# Tuning a minibinder against an Rrf2 family regulator

The target is an Rrf2 family transcriptional regulator from Pseudomonadota, or possibly one domain of it.

Target sequence: MILSRTSQYAVQALIYMATQPDATPVLNKDIAAKLGVPAPYLAKILQSLAKGNLLFSFRGRLGGFCLREGGEKITLMQIFLLTEGPAFTQSCLLGLKKCSDETACPLHFRWVPVKKKIIDLLHETTLDKLAKAVESGKYRLADVPGLLFEQVKA

Starting binder, 76 residues: SKKEELAFLKYVEEQLEEILEKLKKKIHKYDSAIKKKGESGELARKLRRTKNKYRPLNAIYQIVYARIEELKEELQ

Modelled complex:
Amino acid sequence: MILSRTSQYAVQALIYMATQPDATPVLNKDIAAKLGVPAPYLAKILQSLAKGNLLFSFRGRLGGFCLREGGEKITLMQIFLLTEGPAFTQSCLLGLKKCSDETACPLHFRWVPVKKKIIDLLHETTLDKLAKAVESGKYRLADVPGLLFEQVKA
Amino acid sequence: SKKEELAFLKYVEEQLEEILEKLKKKIHKYDSAIKKKGESGELARKLRRTKNKYRPLNAIYQIVYARIEELKEELQ
């Protein structure tokens, strides 16, 4: 599965915020420094997530972003529907055109069962689970998208 | 006057920022201690109480910030 750079950074930013206290905003510049991402690029991603009600946005010198109440239970599916668009589950996920049984590419019917397992994983994976994995020291924040697909192999 | 209101609100903004900075430091201190030592009933209560002070003051801060920005536009 090929995720956009926006989706990858959105997941990483949200996981980072899930490791922080939920009452105090985190500045865009501090998140950008943590991820190694240009701050203006990250700011656009975070504003989009706030418009999608995954984050609260606060103004002023003590402003920034924090997860909404209960945000630790936000799923990867919720994130990707916002960052990839509402038709995300109907896409090929391989980065090809939208596939259906009527417009199937040569890989479609072999791919459908794998795609269903990936979709189920995205519905089941929450920010708190990913934050715990990163906080344990076993996994790096930058490696999180790659780790998701290793689970599908089994 | 609008100029007098702006000056007063900037003073209020500065006072709120001082208080919020102190509360934010306490929140991070308690959160970090819980992660290092494990949760205790005392630390959990201190963290919860400090967050409960922070949230309403931050809401007031956002209102004050927004009015300051309105006044700046009206006075330019």

The site consists mainly of two target loops, Gln20 to Pro25 and Phe58 to Gly63, with Thr19 and Glu135 on helices. Two binder helices lie against it. Every structure and binding effect here comes from computation, not measurement. Each mutant is built on and compared with the baseline, the best design so far.

## 1. His28Lys

Q: What's the predicted binding outcome of His28Lys?

A: A large reduction. The binder's His28 rests against target Pro21 and hydrogen-bonds to target Thr24. The mutant has no reliable placement, so flexible lysine presumably cannot replace that compact ring.

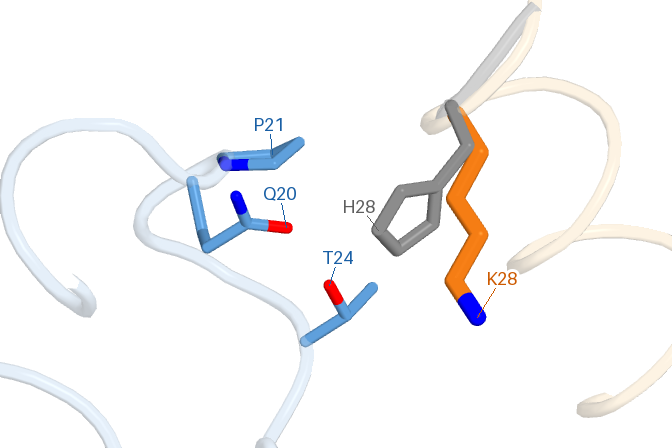
His28Lys overlaid on the baseline pose, with the old side chain gray, the new one orange, and target Gln20, Pro21 and Thr24 blue. Only one of the repeated predictions is pictured each time, with dashes for its possible hydrogen bonds; the description keeps to bonds found in a majority of the models.

## 2. Ile27Ser and Gln62Glu

Q: Up, down, or flat: how do Ile27Ser and Gln62Glu affect predicted binding?

A: Far down, with no dependable pose. Serine shrinks a side chain covering target Pro21 and Thr24. Glutamate lacks the amide with which Gln62 probably donates its hydrogen bond to target Arg59's backbone. Either loss could be responsible.

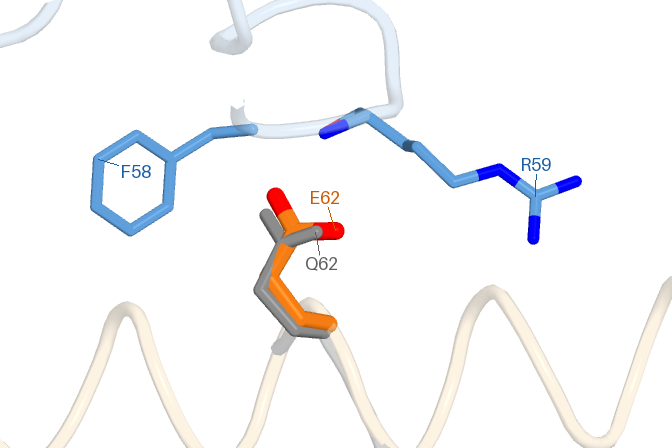
Gln62Glu overlaid on the baseline pose, near target Phe58 and Arg59.

## 3. Glu21Asp and Asn58Phe

Q: I only have budget for mutants that improve binding. Does Glu21Asp with Asn58Phe qualify?

A: It qualifies; predicted binding goes up, making this the baseline. Asp21 keeps the salt bridge to target Arg61 but leaves target Leu62. The binder's new Phe58 presses against target Pro25 and Phe58, which asparagine only grazed, while binder Lys24 and Tyr54 lose contact with that proline. Better hydrophobic packing is plausible, though neither substitution is isolated.

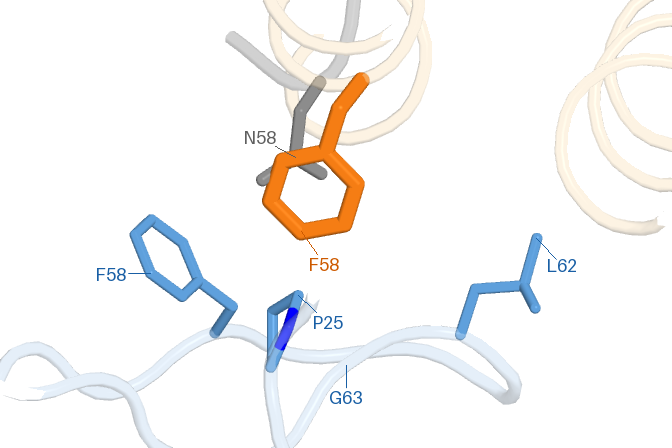
Asn58Phe beside target Pro25, Phe58, Leu62 and Gly63.

## 4. Asp21Tyr and Tyr61Ser

Q: Do Asp21Tyr and Tyr61Ser weaken the interaction?

A: Yes, predicted binding weakens greatly, and the placement becomes uncertain. Tyr21 cannot form a salt bridge with target Arg61. Serine is probably too short to replace binder Tyr61, which lies against target Leu62 and hydrogen-bonds to the backbone of target Arg61 and Leu62.

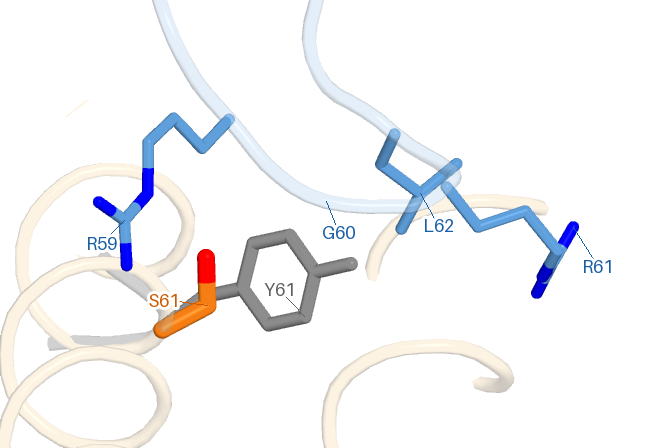
Tyr61Ser overlaid on the baseline pose, along target Arg59 to Leu62.

## 5. Tyr61Gln

Q: What's the predicted outcome of Tyr61Gln?

A: A large reduction, again without a trustworthy pose. Glutamine can hydrogen-bond, so the target loop seems to need tyrosine's reach and ring as well.

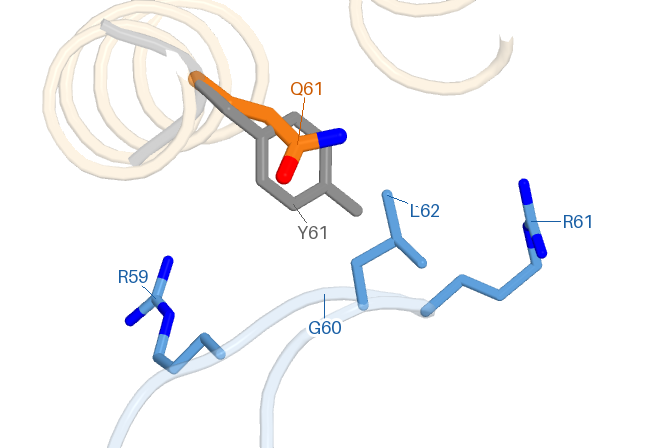
Tyr61Gln overlaid on the baseline pose, along target Arg59 to Leu62.

## 6. Tyr54Phe

Q: Up, down, or flat: where does Tyr54Phe send predicted binding?

A: Flat, so the baseline stays. The ring still covers target Ala23 and Thr24 and now reaches target Pro25. The hydroxyl appears dispensable.

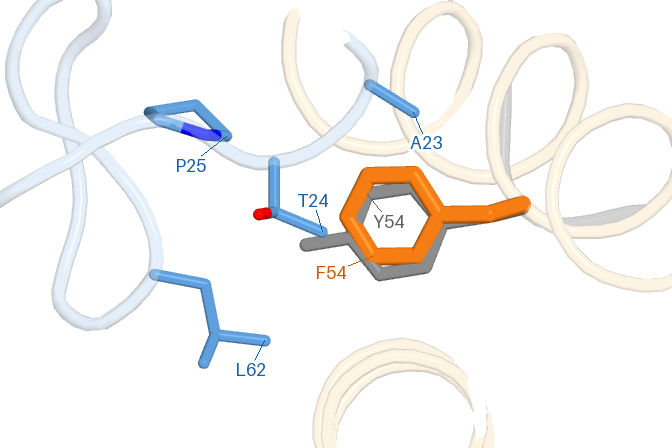
Tyr54Phe beside target Ala23, Thr24, Pro25 and Leu62.

## 7. Asp21Glu and Tyr61Arg

Q: Does Asp21Glu with Tyr61Arg earn a place in my budget?

A: It doesn't; predicted binding falls sharply, with no settled pose. Glu21 already paired with target Arg61 in the starting design, so suspicion falls on losing the tyrosine. Its replacement also brings positive charge to a loop bearing two arginines.

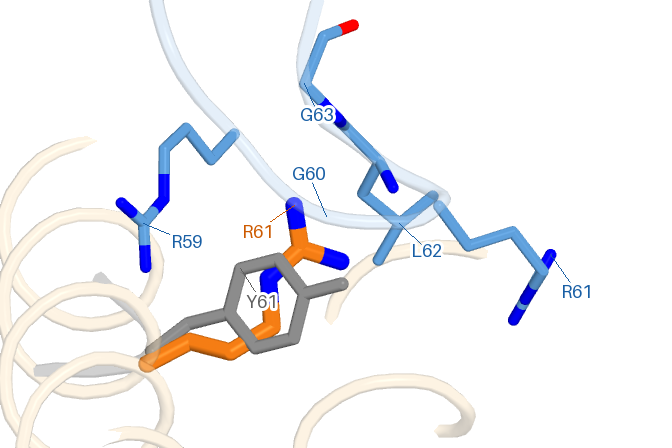
Tyr61Arg overlaid on the baseline pose, along target Arg59 to Gly63.

## 8. Glu17Lys and Gln62Thr

Q: Do Glu17Lys and Gln62Thr weaken the interaction?

A: Yes, severely in the prediction, which cannot place the binder reliably. Lysine reverses a charge paired with target Arg61, and threonine may not reach target Arg59's backbone. Their effects cannot be separated.

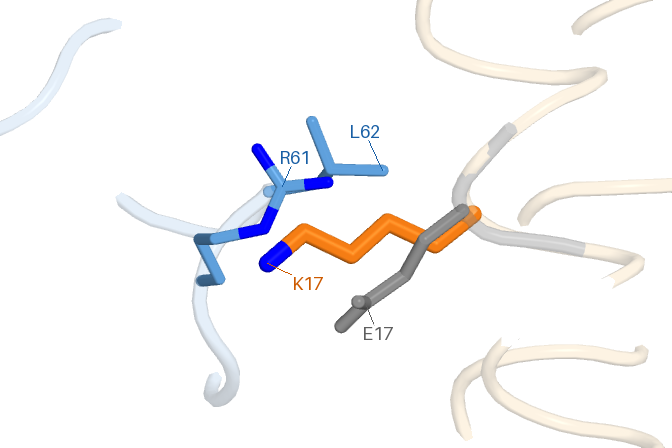
Glu17Lys overlaid on the baseline pose, near target Arg61 and Leu62.

## 9. Phe58Tyr

Q: What's the predicted binding outcome of the binder substitution Phe58Tyr?

A: A reduction. Tyrosine keeps the contacts with target Pro25 and Phe58, and adds both packing and a backbone hydrogen bond at target Leu62. These contacts don't explain the decline; perhaps burying the hydroxyl costs more than it returns.

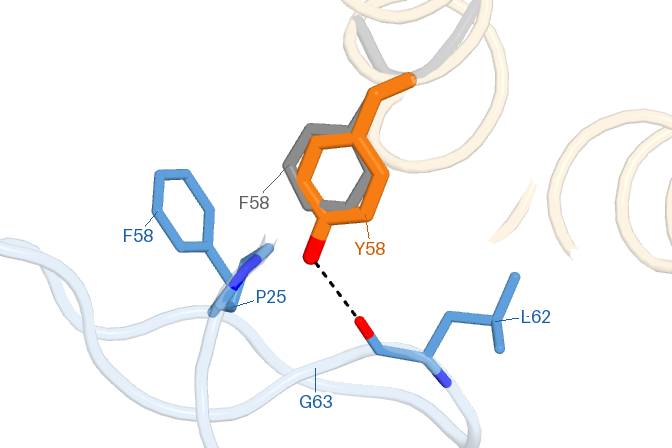
Phe58Tyr, with the old binder overlaid on the new pose, beside target Pro25, Phe58, Leu62 and Gly63.

## 10. Asp31His and Tyr54Phe

Q: Up, down, or flat: how do Asp31His and Tyr54Phe affect predicted binding?

A: Up, and both join the baseline. Asp31 touched only target Pro21; histidine adds target Gln20 and a hydrogen bond to target Thr19's backbone. Phe54 again reaches target Pro25, but was neutral alone, so His31 probably supplies the gain.

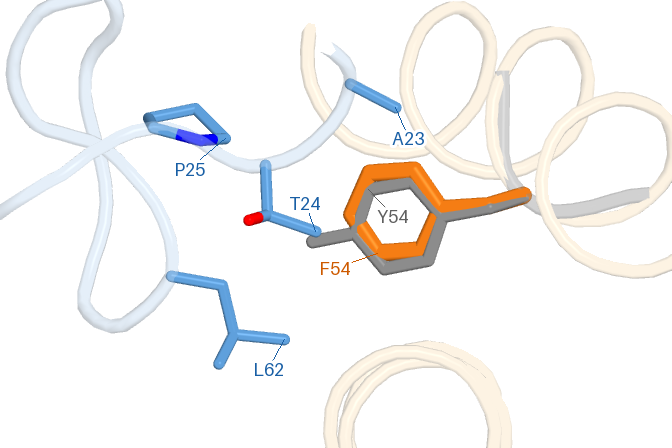
Tyr54Phe beside target Ala23, Thr24, Pro25 and Leu62.

## 11. Ile27His and Phe54Ile

Q: Does Ile27His with Phe54Ile qualify as an improvement?

A: It doesn't; predicted binding goes far down. His27 keeps target Pro21 but trades Thr24 for Asp22 and Ala23, while Ile54 retains only Ala23. Binder His28 loses its hydrogen bond to target Thr24, and binder Arg55 its salt bridge to target Asp22. The fit along this loop seems broadly disturbed.

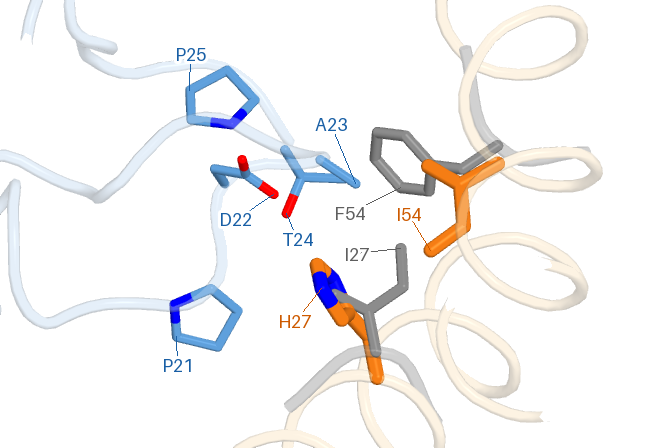
Ile27His and Phe54Ile along target Pro21 to Pro25.

## 12. Ala66Asp

Q: Does Ala66Asp weaken the interaction?

A: No, the predicted interaction tightens, and this mutant becomes the baseline. Alanine made no lasting contact, whereas aspartate forms a salt bridge with target Arg59. Binder Gln62 now packs against that arginine too, suggesting that the new charge holds it in place.

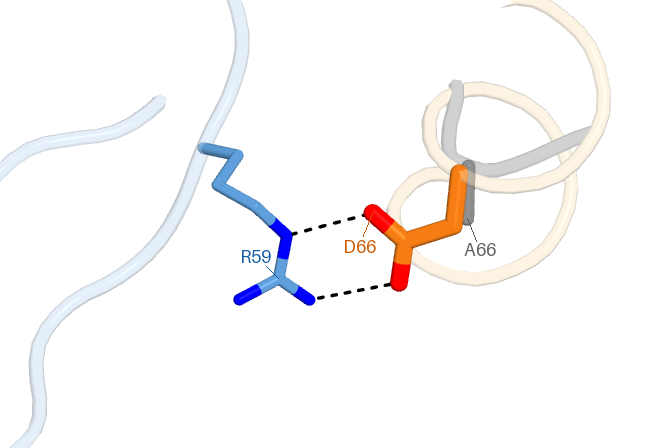
Ala66Asp beside target Arg59.

## 13. His31Glu and Gln62His

Q: What's the predicted outcome of His31Glu with Gln62His?

A: A large reduction, with no credible pose. One substitution removes the ring against target Gln20 and Pro21; the other replaces the amide hydrogen-bonded to target Arg59. Either may matter.

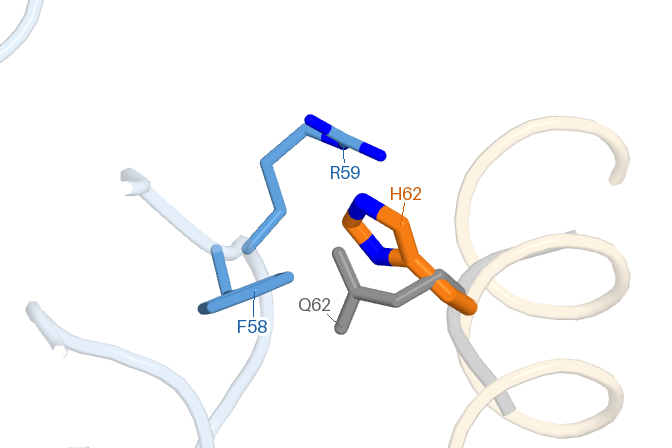
Gln62His overlaid on the baseline pose, near target Phe58 and Arg59.

## 14. Ile27Ser and Lys35Tyr

Q: Up, down, or flat: how do Ile27Ser and Lys35Tyr affect predicted binding?

A: Far down. Ser27 keeps target Pro21 but loses Thr24. Tyr35 touches target Glu135 without lysine's salt bridge or its hydrogen bond to target Thr19's backbone. Binder His28 also loses its bond to target Thr24, and small gains elsewhere apparently cannot compensate.

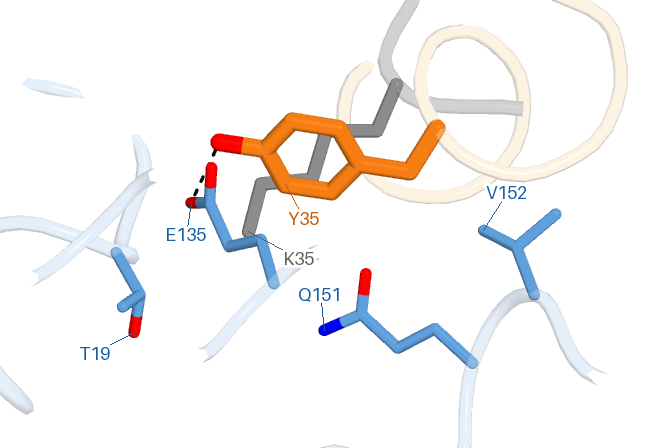
Lys35Tyr near target Thr19, Glu135, Gln151 and Val152.

## 15. Lys24Asp and Tyr65Trp

Q: Would Lys24Asp with Tyr65Trp qualify for my budget?

A: No; predicted binding goes down. Asp24 still touches target Thr24, and Trp65 still covers target Arg59 and Gly60. The hydrogen bond from binder His28 to target Thr24 disappears, however, which may explain the decline.

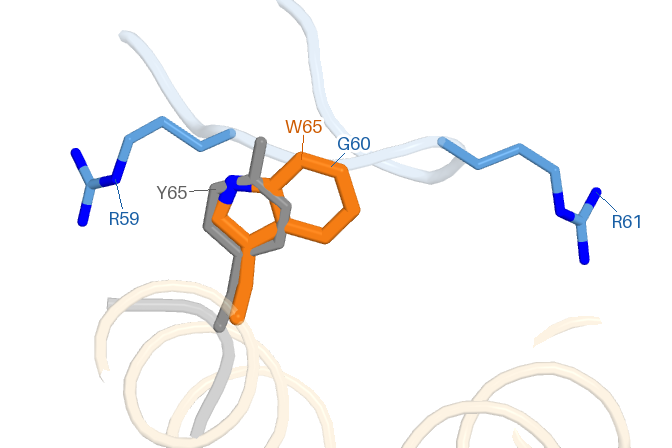
Tyr65Trp beside target Arg59, Gly60 and Arg61.

## 16. Lys53Glu and Phe54Tyr

Q: Do Lys53Glu and Phe54Tyr weaken the interaction?

A: No, predicted binding is essentially unaffected, and the baseline stays. Neither residue at binder position 53 makes a stable target contact. Tyr54 gives up target Pro25 but keeps Ala23 and Thr24, again suggesting that either ring serves.

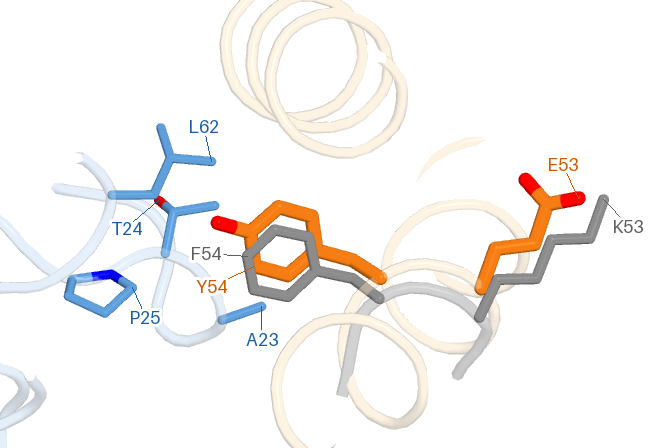
Phe54Tyr and Lys53Glu, shown with target Ala23, Thr24, Pro25 and Leu62.

## What this target wants

The best design is mutant 12, carrying Glu21Asp, Asp31His, Tyr54Phe, Asn58Phe and Ala66Asp. It has a confidently modelled interface and is predicted to bind far better than the starting design.

Final binder: SKKEELAFLKYVEEQLEEILDKLKKKIHKYHSAIKKKGESGELARKLRRTKNKFRPLFAIYQIVYDRIEELKEELQ

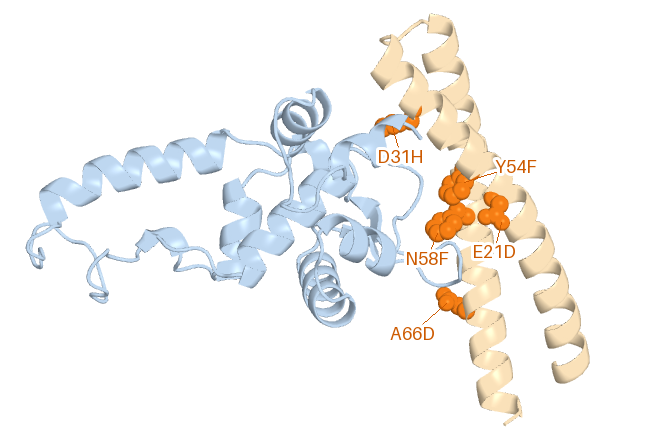
The final complex, with the target pale blue, the binder pale orange, and side chains that differ from the start as orange spheres.

Along the target's Phe58 to Gly63 loop, the predictions favor acids and aromatic rings. Binder positions 17 and 21 pair with target Arg61, and position 66 with target Arg59. Binder Tyr61 seems especially important for holding the loop's backbone, and position 58 prefers phenylalanine to tyrosine. Gln62 looks worth keeping, though it was only replaced alongside other substitutions.

Along the target's Gln20 to Pro25 loop, the predictions favor close packing from binder Ile27, His28, His31 and either phenylalanine or tyrosine at 54. Positive charges complete the interface: binder Lys51 and Arg55 meet target Asp22, and binder Lys35 meets target Glu135.

The predictions argue against replacing binder Tyr61, disturbing His28's hydrogen bond to target Thr24, removing paired charges, or assuming that extra contacts mean a better design.